Designing a minibinder against bacterial cryptic haloacid dehalogenase 1

Target sequence: MARVCVFDVNETLLDLGALDPHFERVFGDASARPEWFDRFLQLWLTETVTGSYQKFGTIAGLALDMLAGERGIELQDDDRQAILSGIASLPPHPEVEEGLRTLKDAGFRLATLTNSTQEVADAQIENSGLGELFDMVLSADTAGRLKPAPEPYRMAAETLGVEMSDIRLVAAHGWDVLGAMRAGCAAAFVARPGKALFPTAPPPDVVGADLREVADGIIAAERGE

Starting binder: MGMTFDERREAWKERRRRIRRFKNFASDLGLDDDEFFSAYLSFVDSLFNGDDHGSSSGDSAEDEFLAALLNAARNRNSRRKRYRRR

In silico complex, binder last:
Amino acid sequence: MARVCVFDVNETLLDLGALDPHFERVFGDASARPEWFDRFLQLWLTETVTGSYQKFGTIAGLALDMLAGERGIELQDDDRQAILSGIASLPPHPEVEEGLRTLKDAGFRLATLTNSTQEVADAQIENSGLGELFDMVLSADTAGRLKPAPEPYRMAAETLGVEMSDIRLVAAHGWDVLGAMRAGCAAAFVARPGKALFPTAPPPDVVGADLREVADGIIAAERGE
Amino acid sequence: MGMTFDERREAWKERRRRIRRFKNFASDLGLDDDEFFSAYLSFVDSLFNGDDHGSSSGDSAEDEFLAALLNAARNRNSRRKRYRRR
């Protein structure tokens, strides 16, 4: 059976660094963007562990409010909206289209799995110009649980009509790689600058510095296996 | 379930075509991508904050979104006429 590559979206395919000018303007420092993402991750993991569900974009906005409060900044509604709507306009990393075409030409089926709602996910992928490359665009919101909980990965396998072990989850985030592997998927880590695997789990068999290297690694792993 | 992989892939293609139609309409009104997606996300948030199941019909929801795009274009033109900075 041909394997399916399932891609995380934010930072994996689409460059979150494009938001840096907004964070520089609003918070005085582009380093606020990774700090915001850390609060965002902390909030959604806490919601998930405690059995609560909120939509990903709602939590993203609350994380901005949290960071602004920590810094004594009054976050204006227009600035908040500019940051959140900027997520829908993120450009792909430069090599992403080439990497995806390499996998598609090698016969892999391609899908995305994001914590964003379906409508946001659709808009992100269509606006990025990558839409023709994907067979499906999937959202954890359909499962009612956020990654790295196992339900989104199980929903993806069910929707794609494959076994969990037929999925290779491709991500630039250690929490996603770990979550996917613990749910029974294969994985590949895209080692974007500043990203690291979680040391509480063994690494996946594919690691690369960008999606071009990861695509080559996936093809080699599936052919040699 | 009756849907094949190909039928599910076609559903994604249909969602893409719908987004492209709205984006083309926004472009004809002079909106850039940021203005379009800001209006789109506001509209999507409006659908979720309504609290009822399946409240949007295709025609009614589409008409509301088209009105939101027209308002965004009107507001942009007003700001551009009044506001010349740099």

All structures and binding outcomes here come from computed predictions, and none was measured.

Step 1. The starting binder, serving as the template, received F to K at position 5, F to D at 37 and Y to W at 40. Predicted affinity was much lower. In the template, F5 lay against target R109, D135, M136 and L160, F37 against A123 and N127, and Y40 against E119 and A123. Charging both phenylalanine sites may have been costly, but the variant could not be placed reliably.

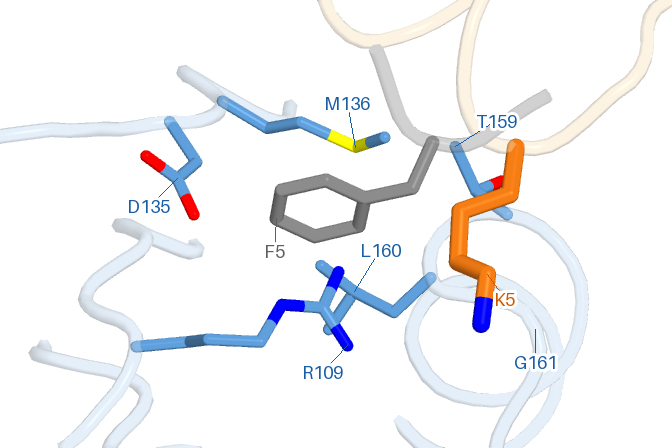
F to K at binder position 5 near target R109, D135, M136 and L160, with the old side chain gray, the new one orange and target residues blue. The close-ups each come from a single predicted structure, whose polar contacts are dashed; only those that persist from model to model count as bonds in the text.

Step 2. Changing F to I at position 5, R to Y at 15 and F to Y at 37 was predicted to be strongly deleterious. Binder R15 had formed a salt bridge with target D122 and a hydrogen bond to the V137 backbone. Tyrosine cannot supply that charge, though no dependable complex emerged to show the consequences.

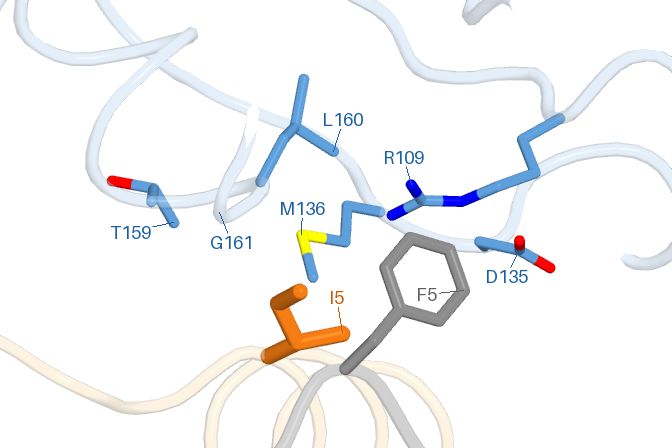
F to I at binder position 5, beside target R109, M136 and L160.

Step 3. With R to W at position 15, Y to W at 40 and L to D at 41, the design was predicted to bind far worse. Binder L41 had rested on target A88 and V120, a nonpolar patch probably ill suited to aspartate. The new binding arrangement was uncertain.

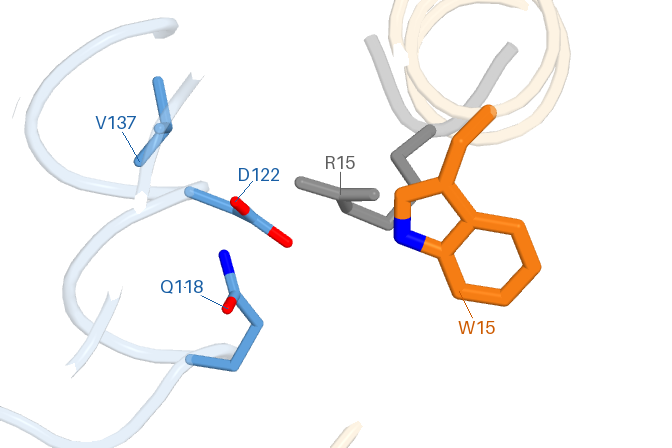
R to W at binder position 15, near target Q118, D122 and V137.

Step 4. F to M at position 5, R to Q at 15 and F to P at 37 sharply lowered predicted affinity. The changes removed the charge facing target D122 and put proline, which tends to break helices, into the binder's second helix. Without a trustworthy model, these remained only possible causes.

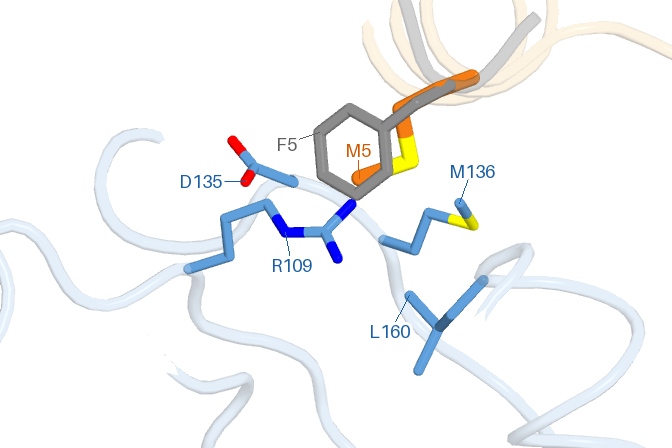
F to M at binder position 5, with target R109, D135, M136 and L160.

Step 5. Together, R to N at position 15, D to S at 33 and Y to L at 40 were predicted to be highly deleterious. Binder N15 hydrogen-bonded to target D122 but lost the salt bridge and the bond to V137. L40 only grazed target E119 and A123, suggesting lost packing, while position 33 stayed marginal.

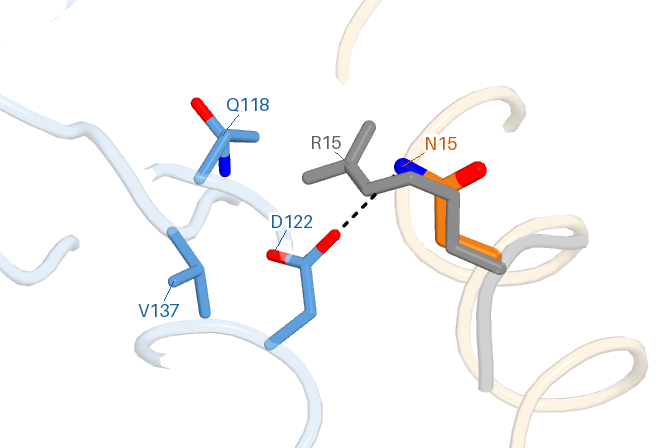
R to N at binder position 15, facing target D122 and V137.

Step 6. After W to R at position 12, D to S at 33 and V to P at 44, predicted affinity fell steeply. Binder W12 had covered target D122, I125, M136 and V137 and hydrogen-bonded to the backbone at G131 and F134. Losing that ring or adding a helical proline could each have hurt, but no reliable complex was obtained.

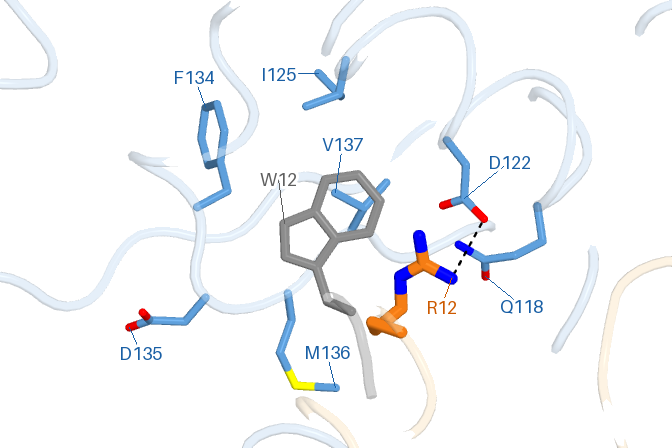
W to R at binder position 12, among target D122, I125, F134 and V137.

Step 7. A variant with F to H at position 5, L to A at 41 and F to Y at 48 was predicted to bind worse. Binder H5 hydrogen-bonded to target R109 and kept M136 but lost D135 and L160. A41 touched target S85 instead of A88 and V120, and Y48 gained a hydrogen bond to T117. The new bonds apparently did not offset the reduced packing.

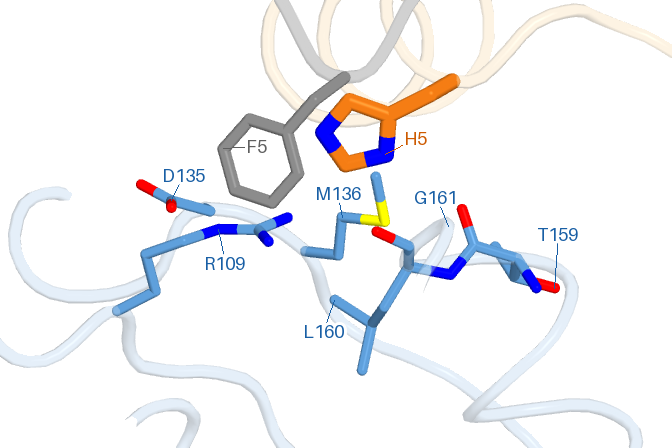
F to H at binder position 5, near target R109, M136 and L160.

Step 8. F to Y at position 5, F to N at 37 and F to S at 48 raised predicted affinity, and this design became the template. Binder Y5 kept the phenylalanine's packing and added a hydrogen bond to target D135. N37 touched target A88 and hydrogen-bonded to N127, while S48 made no lasting contact. Binder Y40 gained a bond to the target's E119 backbone, although D34 lost its bond to S89 and L41 left A88. Better polar pairing may explain the net gain.

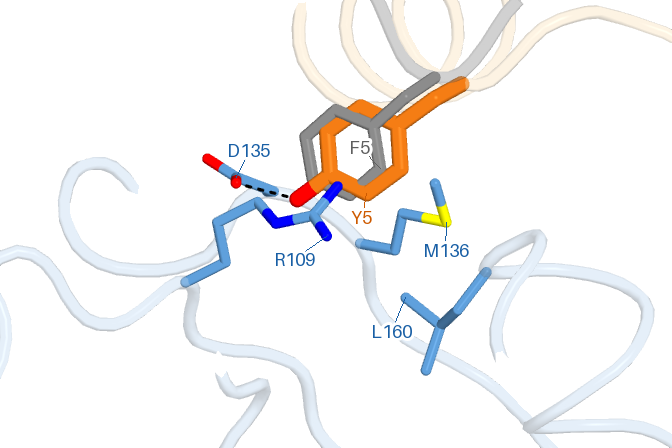
F to Y at binder position 5, against target R109, D135, M136 and L160.

Step 9. The changes R to A at position 8, R to G at 9 and R to I at 15 left predicted affinity far lower. Binder A8 no longer reached target T159, G9 scarcely met D135, and I15 touched D122 without a salt bridge. The first helix probably suffered from losing both reach and positive charge opposite an acidic surface.

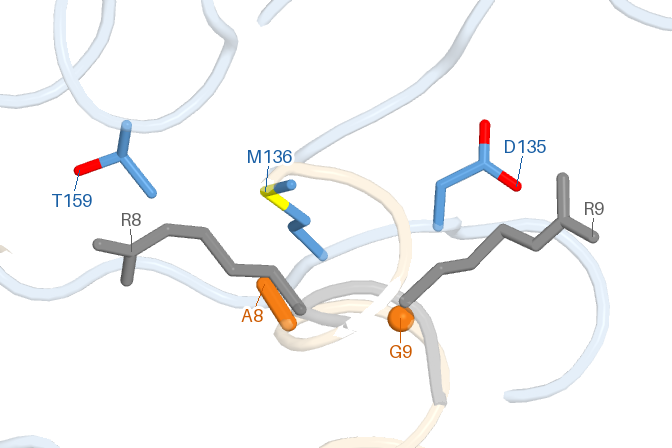
R to A at binder position 8 and R to G at 9, near target D135, M136 and T159.

Step 10. F to A at position 22, D to L at 33 and S to I at 38 were predicted to be beneficial, giving a new template. Binder L33 now lay against target S89, and I38 against Q81, where serine had only brushed the surface. Binder R20 also gained packing on target E126. Position 22 made no stable contact either way, so broader coverage by the second helix is a plausible explanation.

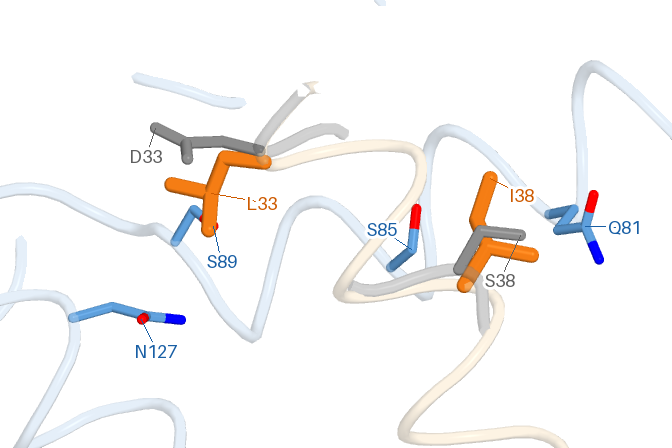
S to I at binder position 38 and D to L at 33, with target Q81, S85 and S89.

Step 11. Combining G to K at position 2, R to F at 9 and S to D at 55 was predicted to be neutral, so the template stayed. Binder F9 still leaned on target D135 without the salt bridge, and W12 gained contact with G131. The loop changes contributed little contact. The bridge at position 9 therefore seemed dispensable in this setting.

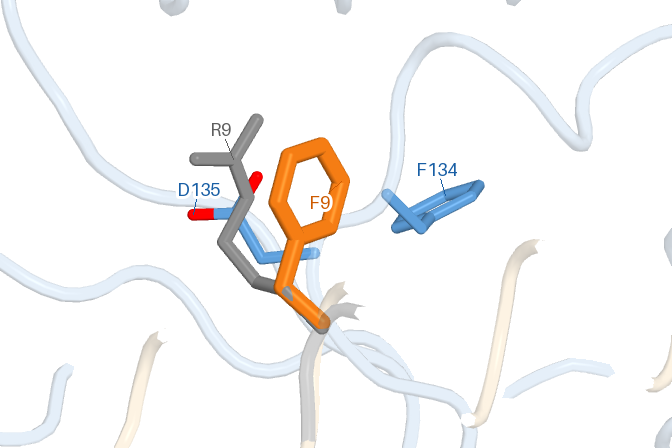
R to F at binder position 9, beside target F134 and D135.

Step 12. Given K to Y at position 23, L to H at 41 and S to D at 48, the design was predicted to bind much worse. Binder Y23 lost the lysine's hydrogen bond to target N127. H41 bonded to target Q81 and touched L84 and S85, while D48 met K55. However, binder I38 lost its packing on Q81 and R20 its packing on E126, and the losses may have outweighed the gains.

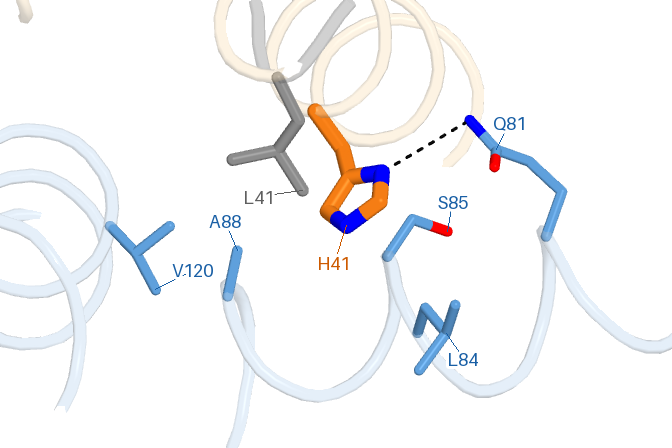
L to H at binder position 41, near target Q81, L84 and S85.

Step 13. K to R at position 13, S to A at 42 and N to E at 49 left predicted affinity about level, and were not kept. None of these binder positions held a consistent target contact before or after, which fits the result.

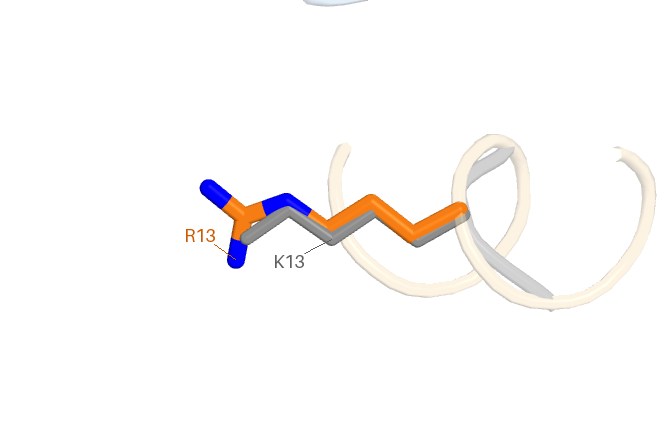
K to R at binder position 13, with no target residue close enough to draw.

Step 14. With R to W at position 15, I to H at 38 and L to F at 41, predicted affinity was essentially unchanged, and the template stood. Binder W15 lay across target D122 and E126 without a salt bridge. Binder I19 lost both those contacts, R20 its packing on E126, and H38 its contact with Q81. F41 reached target A88, E119, V120 and A123, perhaps compensating with nonpolar packing.

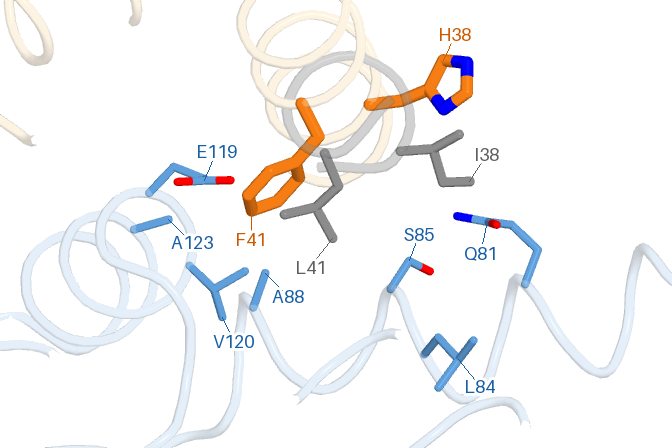
L to F at binder position 41 and I to H at 38, with target Q81, A88, V120 and A123.

Step 15. W to Y at position 12, N to E at 37 and I to H at 38 were predicted to be very deleterious. Binder Y12 shifted toward target D135 and M136, losing D122, I125 and the backbone bond to F134. E37 kept the bond to target N127 but lost one to S89, while H38 still touched Q81. The smaller ring at 12 may have fitted less well, though it was not tested alone.

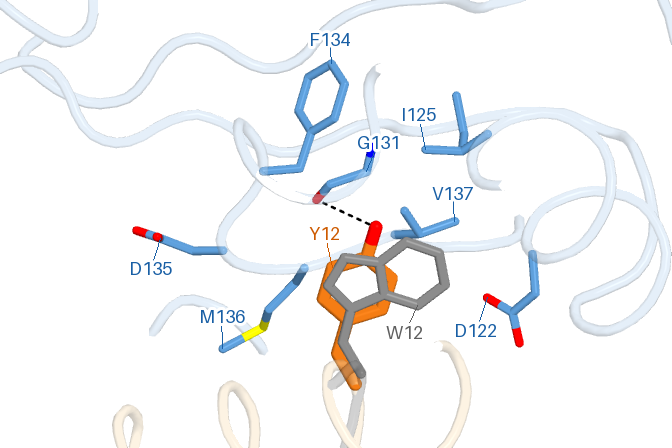
W to Y at binder position 12, among target I125, G131, F134 and M136.

Step 16. Predicted affinity dropped greatly with M to R at position 1, R to E at 15 and N to L at 37. Binder E15 put a negative charge beside target D122, probably causing repulsion. L37 touched target A88 and S89 but could not keep the hydrogen bonds to S89 and N127. Position 1 stayed out of the interface.

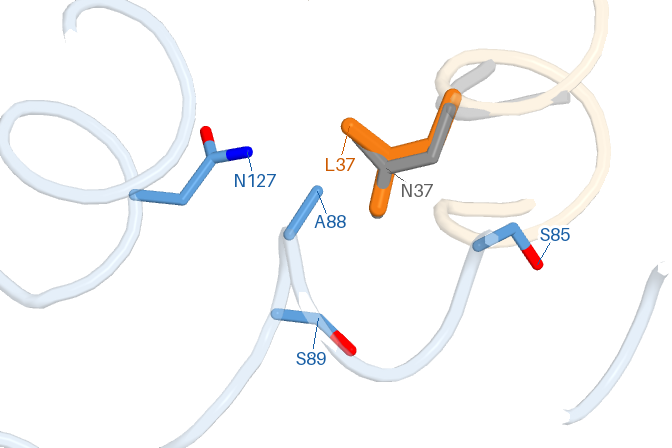
N to L at binder position 37, near target A88, S89 and N127.

The best design was the template from step 10, predicted to bind far better than the start. It carried Y5, N37 and S48 from step 8, plus A22, L33 and I38.

Final binder: MGMTYDERREAWKERRRRIRRAKNFASDLGLDLDEFNIAYLSFVDSLSNGDDHGSSSGDSAEDEFLAALLNAARNRNSRRKRYRRR

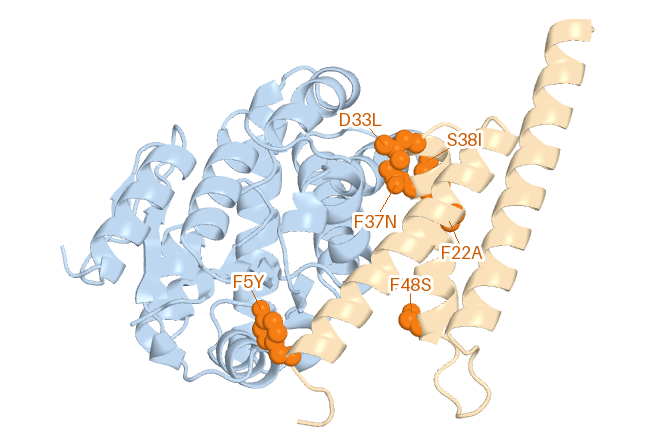
The final complex, with the target pale blue, the binder pale orange and side chains that differ from the start as orange spheres.

Because changes always came in groups, the preferences at single positions are inferences. On the binder's first helix, the predictions favor tyrosine at 5, packing on target M136 and L160 while bonding to D135, and tryptophan at 12, covering I125 and V137 while bonding to the backbone. They favor arginines at 15, 16 and 20 opposite target D122 and E126, with binder R8 reaching T159 and K23 bonding to N127. Large aromatics were tolerated at 9 and, alongside F41, at 15.

On the second helix, the predictions favor asparagine at 37 for target S89 and N127, tyrosine at 40 against E119 and A123, and nonpolar side chains at 33, 38, 41 and 44. They argue against a negative charge facing target D122, stripping several arginines from the first helix, replacing binder W12, small or polar residues at 41, and prolines in the second helix.